Researcher: The target is a bacterial YafQ family toxin, from a type II toxin-antitoxin system. Its sequence is: MLNLNWSSKYKKDFKNCIKRNYDLSLIETVINTLRIPEPLPAKYYNHLLQGDYKGCQECHIAPDWLLIYQVFDNELYLIRTGTHSDLFE

The binder is a nanobody, numbered sequentially along its chain, and it starts as: QWQLVESGGGLVQAGGSLRLSCTASGFTVSSYIMGWYRQTAGNEREWVALITRYGFTAYADSVKGRFTISRDNAKNTVYLQMNSLKPEDTAVYYCTASRSFRPTRGDQYWGQGTPVTVSS

Backbone model:
């Protein structure tokens, strides 16, 4: 399994998810799946990002709830999470 | 039957410390998001801290830097280390577990609470 780490912005984003009363079990399920170094199931719609997030991937936790992450050197690095507006506007 | 038992509350002077314990029976604490809430008289329960199944922790702004949530899987117990206590921290503290964690309430199991009083 990949080692798990996260950015300081991810910590702030996660707290925003708490304030929005999101079901936190959903993001935990996605993270557990990503820690297994196998292709992500298609239902999560993962893809490479461009621009400011070049080198990162995104996947969908739920409608309008995204996770931006990076896999490098046996590590899963959680960059950001939130709505499309939170992350790209 | 699921049960959560809080302990470790009491009377402490401002600036002091307490460690609350929450021992679970009927389930394994590492299989759920575990949390702490607190309640003062006449108010709704306020979220304080959580620990996810994979060990990520989060805190309410009012306690960040002073409180630490942790988990001991061998003892099936979750802790809240409370340092630099303030009179504003006076409350009944409740431990929770949930399969579907929604911070403002959801399908959560609650302990009976442990009272904490911080004197000035």
């Amino acid at each position: 399994m990949l080692n798990l780490n996260w950015s300081s912005k991810y910590k702030k984003d996660f707290k925003n998810c708490i304030k929005r009363n999101y079901d936190l079990s959903l993001i935990e399920t996605v993270i557990n799946t990503l820690r297994i170094p196998e292709p992500l199931p298609a239902k999560y719609y993962n893809h490479l990002l461009q621009g400011d997030y070049k080198g990162c991937q995104e996947c969908h936790i739920a409608p309008d709830w995204l996770l931006i992450y990076q896999v490098f050197d046996n590590e899963l690095y959680l960059i950001r999470t939130g709505t499309h507006s939170d992350l790209f506007e | 039957q699921w049960q959560l038992v809080e302990s470790g509350g009491g009377l402490v002077q401002a600036g002091g410390s307490l460690r609350l314990s929450c021992t679970a029976s009927g389930f394994t604490v590492s299989s759920y998001i575990m949390g702490w809430y607190r309640q003062t008289a006449g108010n709704e329960r306020e979220w304080v801290a959580l620990i996810t199944r994979y060990g990520f922790t989060a805190y309410a702004d009012s306690v960040k830097g002073r409180f630490t949530i942790s988990r001991d899987n061998a003892k099936n117990t979750v802790y809240l280390q409370m340092n630099s206590l303030k009179p504003e921290d006076t409350a009944v503290y409740y431990c929770t577990a949930s399969r579907s964690f929604r911070p403002t309430r959801g399908d959560q199991y609650w302990g009976q609470g442990t009272p904490v009083t911080v004197s000035s």

Where does it sit on the toxin?

Modeller: On a mostly helical surface, where the toxin's hydrophobic Leu4, Trp6, Tyr10, Phe14, Ile18 and Leu24 lie among the polar Lys15, Asn21, Asp23 and Glu28. Every structure and outcome discussed here is a computed prediction, not a measurement. Each candidate is compared with its parent, the best design up to that point.

Researcher: What happens with the binder's Arg102 to Lys, in CDR3?

Modeller: It ranks far lower. Arginine rests against the toxin's Asp23 and hydrogen-bonds to the backbone of Asn21, whereas the lysine candidate cannot be placed reliably. The positive charge is preserved, and the contacts don't explain so large a drop. The starting design remains the parent.

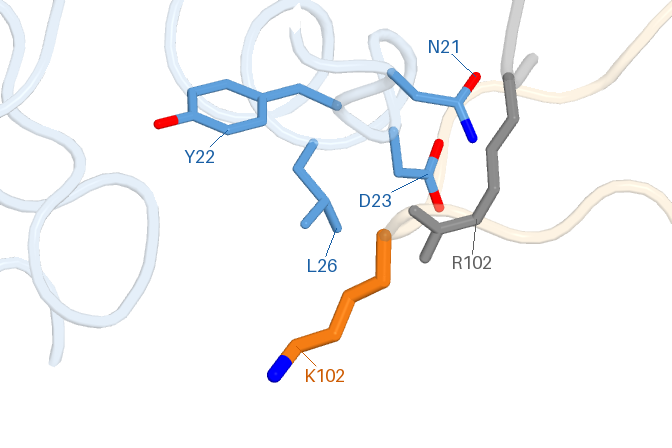
Arg102 to Lys is overlaid on the parent's pose, with the old side chain gray, the new one orange, and the toxin's Asn21, Tyr22 and Asp23 blue. These views use one predicted model apiece and draw its polar contacts as dashes; the text goes by what most predictions agree on, which may be fewer bonds.

Researcher: And Leu50 to Trp, in CDR2?

Modeller: The calculation strongly disfavors it. Leucine lies against the toxin's Ile18, and with tryptophan no dependable binding mode emerges. The double ring may be too bulky for that space, and Leu50 stays.

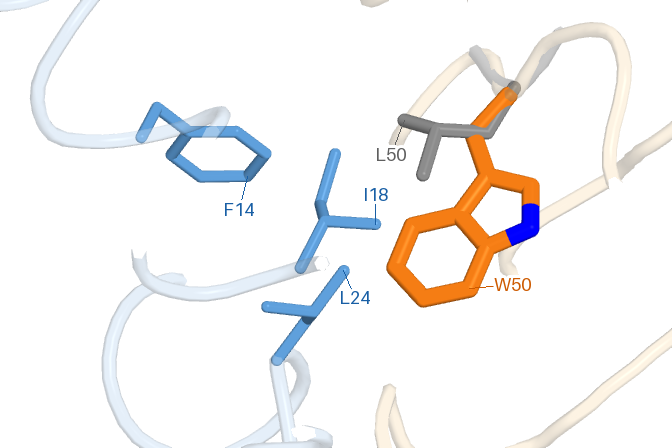
Leu50 to Trp is overlaid on the parent's pose beside the toxin's Phe14, Ile18 and Leu24.

Researcher: How does Phe56 to Leu, also in CDR2, fare?

Modeller: It ranks higher and becomes the parent. Like phenylalanine, leucine nestles among the toxin's Trp6, Tyr10, Lys11 and Phe14. Elsewhere, the binder's Thr52 gains contact with Phe14, while its Arg102 loses the hydrogen bond to Asn21. A smaller, more flexible hydrophobic side chain may fit this aromatic patch more comfortably.

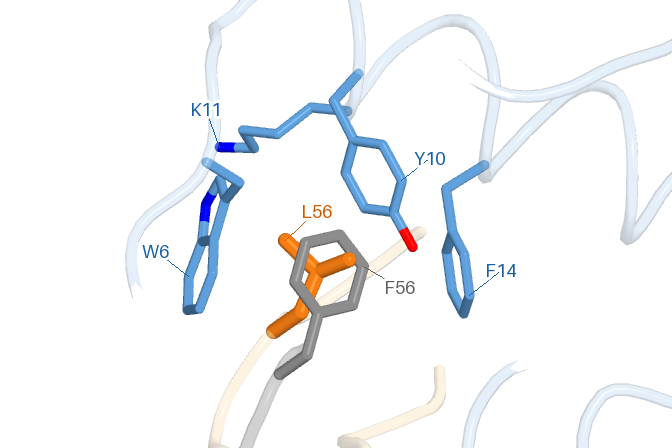
Phe56 to Leu is shown with the toxin's Trp6, Tyr10, Lys11 and Phe14.

Researcher: What about Thr52 to Asp in CDR2, together with Arg102 to Gln?

Modeller: That candidate is much less likely to bind, by the model, and is dropped. In the parent, Thr52 touches the toxin's Phe14 and Glu28, and Arg102 touches its Asp23; the candidate's placement is uncertain. Aspartate could repel Glu28, but the effects of the two substitutions cannot be separated.

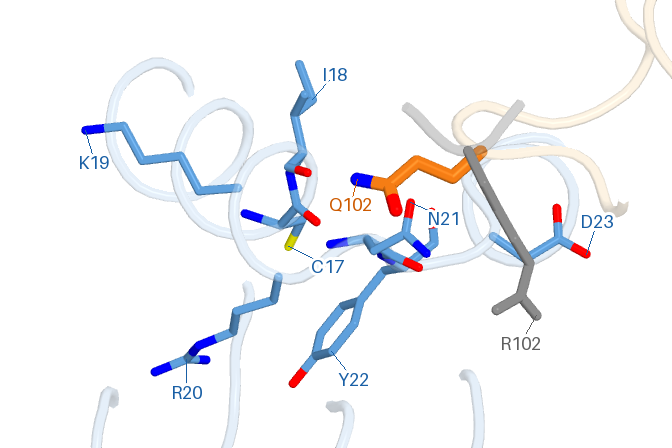
Arg102 to Gln is overlaid on the parent's pose near the toxin's Asn21, Tyr22 and Asp23.

Researcher: And Thr52 to Val, paired with Arg99 to Glu in CDR3?

Modeller: The pair is predicted to be beneficial, and both carry forward. Valine keeps threonine's contact with the toxin's Phe14 and gives up the one with Glu28. Position 99 only grazes the toxin's Ser25, before and after. Replacing a hydroxyl with a methyl beside an aromatic ring is plausible chemistry, but the charge reversal could also matter, so neither gets sole credit.

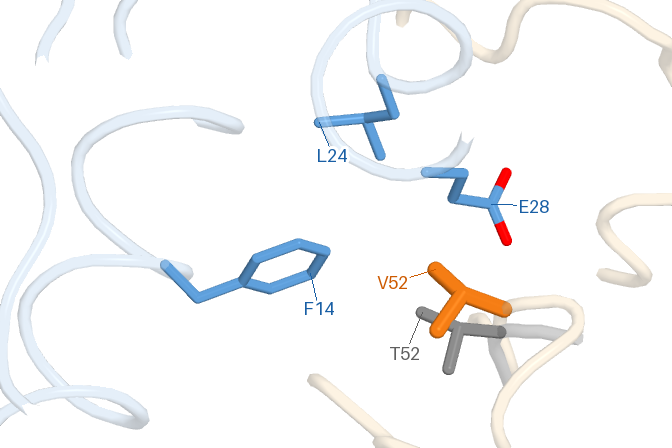
Thr52 to Val is shown with the toxin's Phe14, Leu24 and Glu28.

Researcher: What does Ser100 to Arg do in CDR3?

Modeller: It is predicted to be neutral, so serine stays. Serine hydrogen-bonds to the toxin's Asp23, while arginine leans on that residue and forms a salt bridge. The cost of desolvating and ordering a long charged side chain may cancel the attraction.

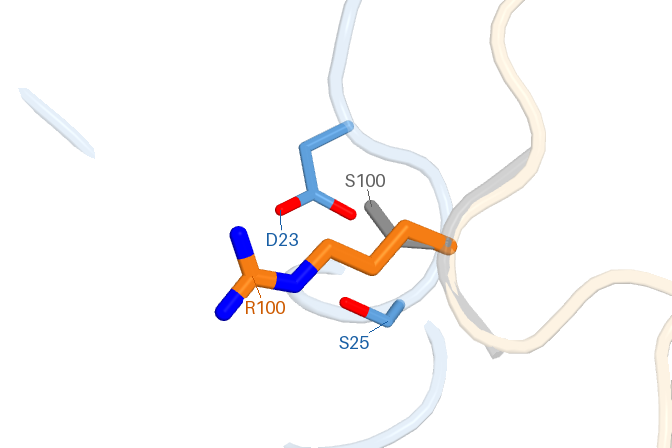
Ser100 to Arg appears beside the toxin's Asp23 and Ser25.

Researcher: How about Tyr54 to Val, in CDR2?

Modeller: It is predicted to impair binding severely. The parent's tyrosine spans the toxin's Leu4, Trp6, Glu28 and Ile31 and hydrogen-bonds to Tyr10. Valine reaches only Leu4, so it is probably too short. New contacts elsewhere, including the binder's Leu50 and Ala58 against the toxin's Phe14, don't compensate.

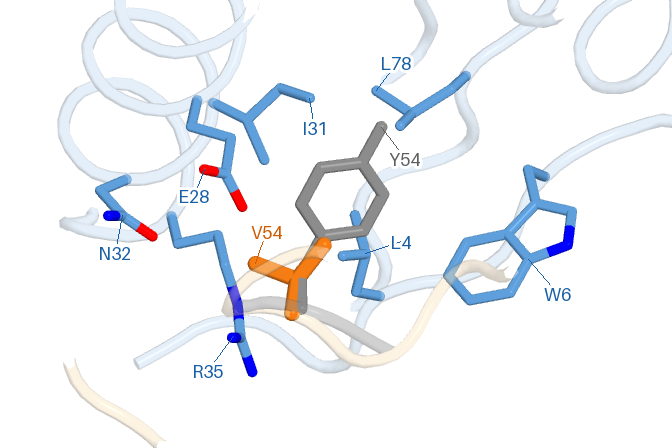
Tyr54 to Val is shown among the toxin's Leu4, Trp6, Glu28 and Ile31.

Researcher: What comes of Gly55 to Pro with Ala58 to Ser, both in CDR2?

Modeller: The candidate ranks far below the parent. Gly55 brushes the toxin's Trp6, and proline makes no persistent contact. Ala58 skims the toxin's Ile18, and serine just reaches Phe14, Lys15 and Ile18. Such faint contacts explain little. Proline might distort a turn that needs glycine's flexibility, but its effect isn't isolated.

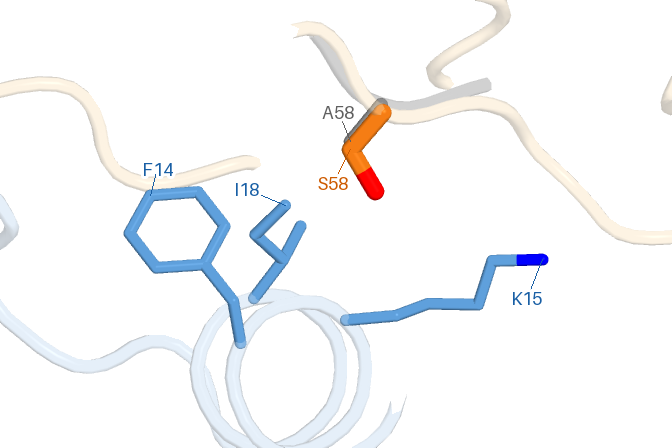
Ala58 to Ser appears with the toxin's Phe14, Lys15 and Ile18.

Researcher: And Tyr54 to Lys?

Modeller: It is predicted to be highly deleterious, with no trustworthy arrangement of the complex. Lysine could in principle pair with the toxin's Glu28, but a thin charged chain probably cannot replace the ring against Leu4, Trp6 and Ile31, or the hydrogen bond to Tyr10.

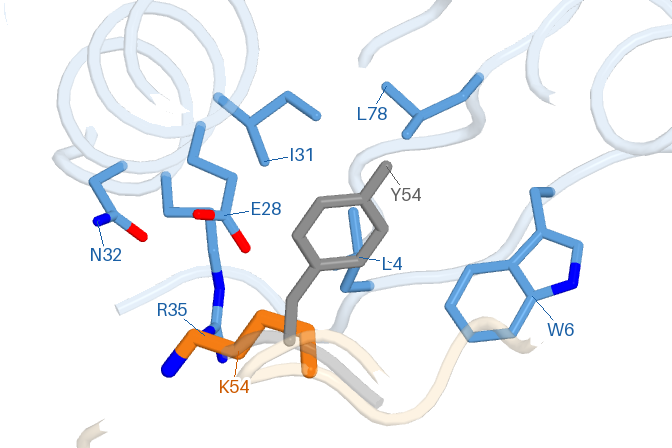
Tyr54 to Lys is shown near the toxin's Leu4, Trp6, Glu28 and Ile31.

Researcher: What is the prediction for Val52 to Tyr?

Modeller: It ranks much lower, and valine stays. Valine sits against the toxin's Phe14, whereas the tyrosine candidate has no convincing placement. An aromatic partner for Phe14 is chemically reasonable, but there is likely too little room for one.

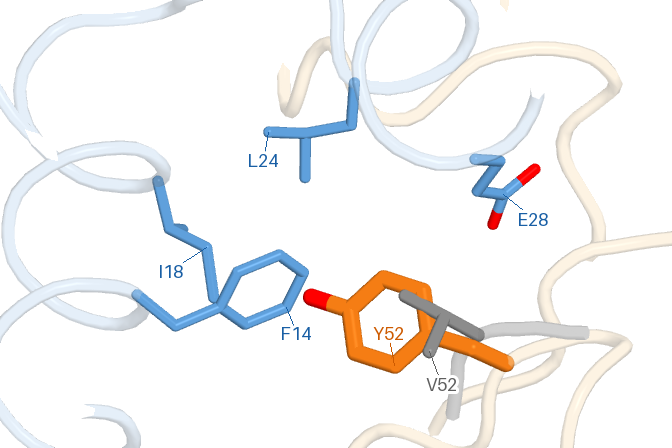
Val52 to Tyr appears with the toxin's Phe14, Ile18, Leu24 and Glu28.

Researcher: Back in CDR3, what about Arg102 to Ser?

Modeller: It ranks about level with the parent, which is retained. Here Arg102 contacts the toxin's Asn21 and forms a salt bridge with Asp23. Serine hardly reaches Asn21, but the binder's Arg105 now makes a salt bridge with Asp23, which may offset the loss. Arginine at 102 is therefore dispensable in this parent, and the lysine result in the starting design remains unexplained.

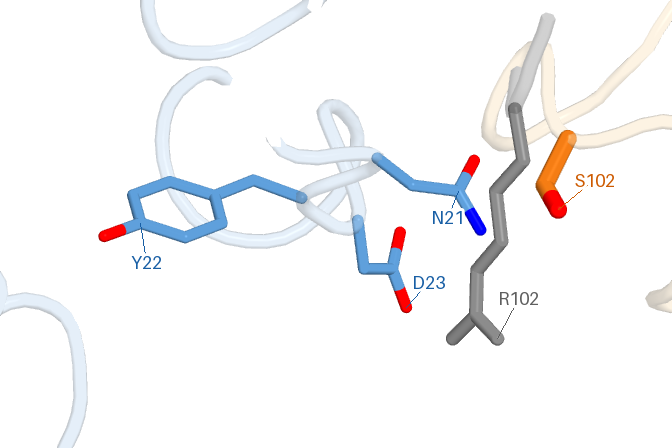
Arg102 to Ser is shown beside the toxin's Asn21, Tyr22 and Asp23.

Researcher: And next door, Phe101 to Ile?

Modeller: By the model, that candidate is far less likely to bind. Phenylalanine lies against the toxin's Leu24, and with isoleucine the complex is poorly defined. Both are hydrophobic, which suggests that the ring's reach or flat shape matters.

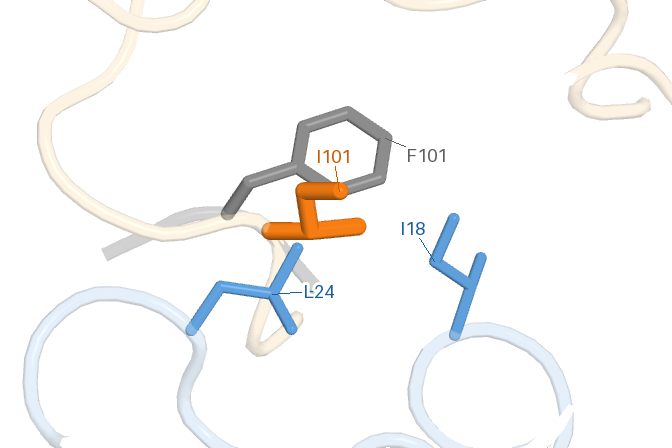
Phe101 to Ile appears with the toxin's Ile18 and Leu24.

Researcher: What does Pro103 to Leu do in the same loop?

Modeller: It is strongly favored by the calculation and becomes the parent. Leucine keeps proline's contact with the toxin's Ile18 and adds a hydrogen bond from its backbone to Asn21. The binder's Phe101 also regains a backbone-to-backbone hydrogen bond with the toxin's Leu24, and Arg102 regains its bond to the Asn21 backbone. Unlike proline, leucine has a backbone NH and no constraining ring, which may let the whole loop settle against the toxin.

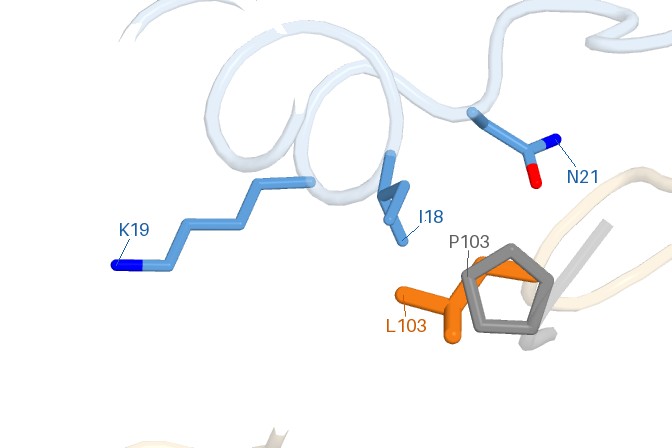
Pro103 to Leu is shown with the toxin's Ile18, Lys19 and Asn21.

Researcher: How does Leu56 to Val compare?

Modeller: It ranks far lower. Valine still meets the toxin's Trp6 and Phe14 but loses leucine's contacts with Tyr10 and Lys11, so it probably underfills the patch. The binder's Leu50 picks up the toxin's Phe14 and Leu24, and Val52 picks up Glu28, without making up the difference.

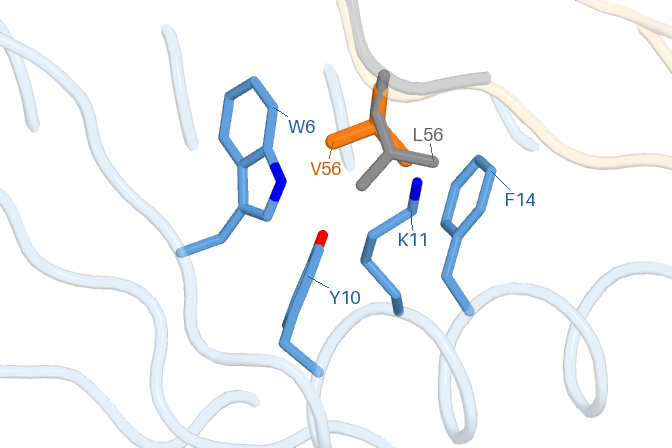
Leu56 to Val appears among the toxin's Trp6, Tyr10, Lys11 and Phe14.

Researcher: And Leu56 to Trp, combined with Ser100 to Tyr?

Modeller: Together they are predicted to impair binding greatly. The parent has Leu56 in that aromatic patch and Ser100 hydrogen-bonded to the toxin's Asp23, while the candidate cannot be positioned with confidence. Both new residues are larger, and either could crowd the interface.

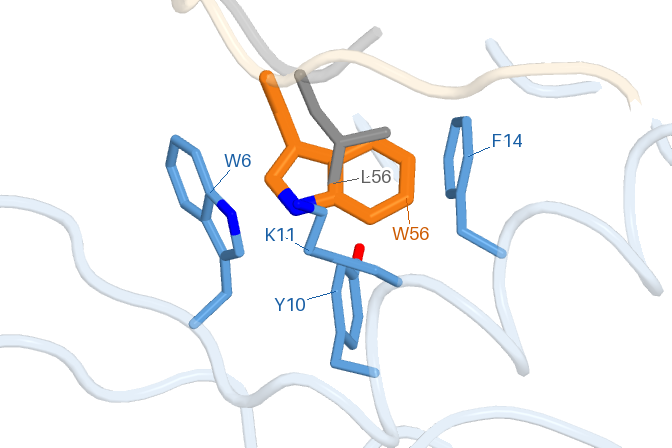
Leu56 to Trp is shown with the toxin's Trp6, Tyr10, Lys11 and Phe14.

Researcher: What about Tyr54 to Arg?

Modeller: The calculation heavily disfavors it. Of tyrosine's partners on the toxin, arginine retains only Leu4, and it brings a positive charge close to the toxin's Arg35. Lost packing and repulsion probably both contribute, despite a new contact between the binder's Ala58 and the toxin's Phe14.

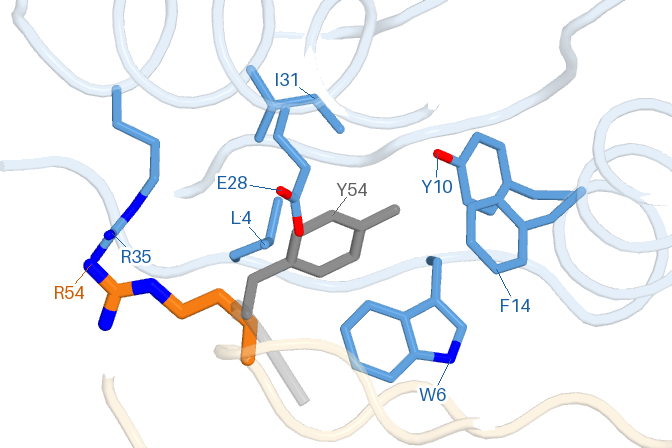
Tyr54 to Arg appears near the toxin's Leu4, Trp6, Tyr10, Glu28 and Arg35.

Researcher: And Tyr54 to His?

Modeller: It is predicted to be strongly deleterious. Histidine still contacts the toxin's Leu4, Trp6, Glu28 and Ile31, and it hydrogen-bonds to Glu28 through both backbone and side chain. The binder's Val52 gains contact with Glu28 too. However, the bond to the toxin's Tyr10 is gone. That bond, or tyrosine's larger and more hydrophobic ring, may matter more than the added polar contacts.

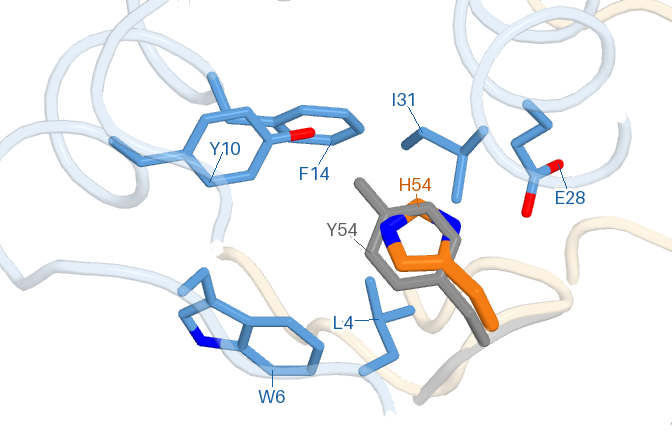
Tyr54 to His is shown among the toxin's Leu4, Trp6, Tyr10, Glu28 and Ile31.

Researcher: Which design ranks highest overall?

Modeller: The one carrying Thr52 to Val, Phe56 to Leu, Arg99 to Glu and Pro103 to Leu. It ranks far above the start, and its interface is predicted with confidence. Its sequence is: QWQLVESGGGLVQAGGSLRLSCTASGFTVSSYIMGWYRQTAGNEREWVALIVRYGLTAYADSVKGRFTISRDNAKNTVYLQMNSLKPEDTAVYYCTASESFRLTRGDQYWGQGTPVTVSS

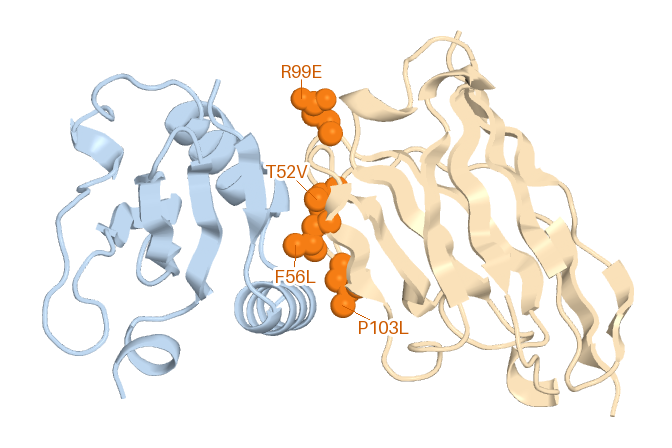
The whole final complex shows the toxin in pale blue and the binder in pale orange, with side chains that differ from the start as orange spheres.

Researcher: So what does this target want from a binder?

Modeller: The predictions favor closely sized hydrophobic side chains in CDR2. That means tyrosine at 54, covering the toxin's Leu4, Trp6 and Ile31 and bonding to Tyr10; leucine at 56, in the patch around Trp6 and Phe14; and a compact residue at 52, against Phe14, although valine's gain appears only alongside Glu99.

In CDR3, they favor phenylalanine at 101 on the toxin's Leu24 and leucine at 103 on its Ile18, with a backbone able to hydrogen-bond to Leu24 and Asn21. The polar positions near the toxin's Asp23 allow some variation: arginine at 100 and serine at 102 are each predicted to be neutral.

Several unvaried binder residues complete the modelled interface. Ile33 meets the toxin's Leu24 and Glu28, Trp47 joins Leu50 on Ile18, and Thr104 bonds to Asn21. The binder's Arg53 forms a salt bridge with Glu28, as its Asp61 does with Lys15 and Lys19.

The predictions argue against large aromatics at 50 or 52, valine at 56, isoleucine at 101, lysine at 102, and valine, lysine, arginine or histidine at 54. On this surface they favor a well-fitting shape, and an extra salt bridge or hydrogen bond does not by itself raise a candidate's rank.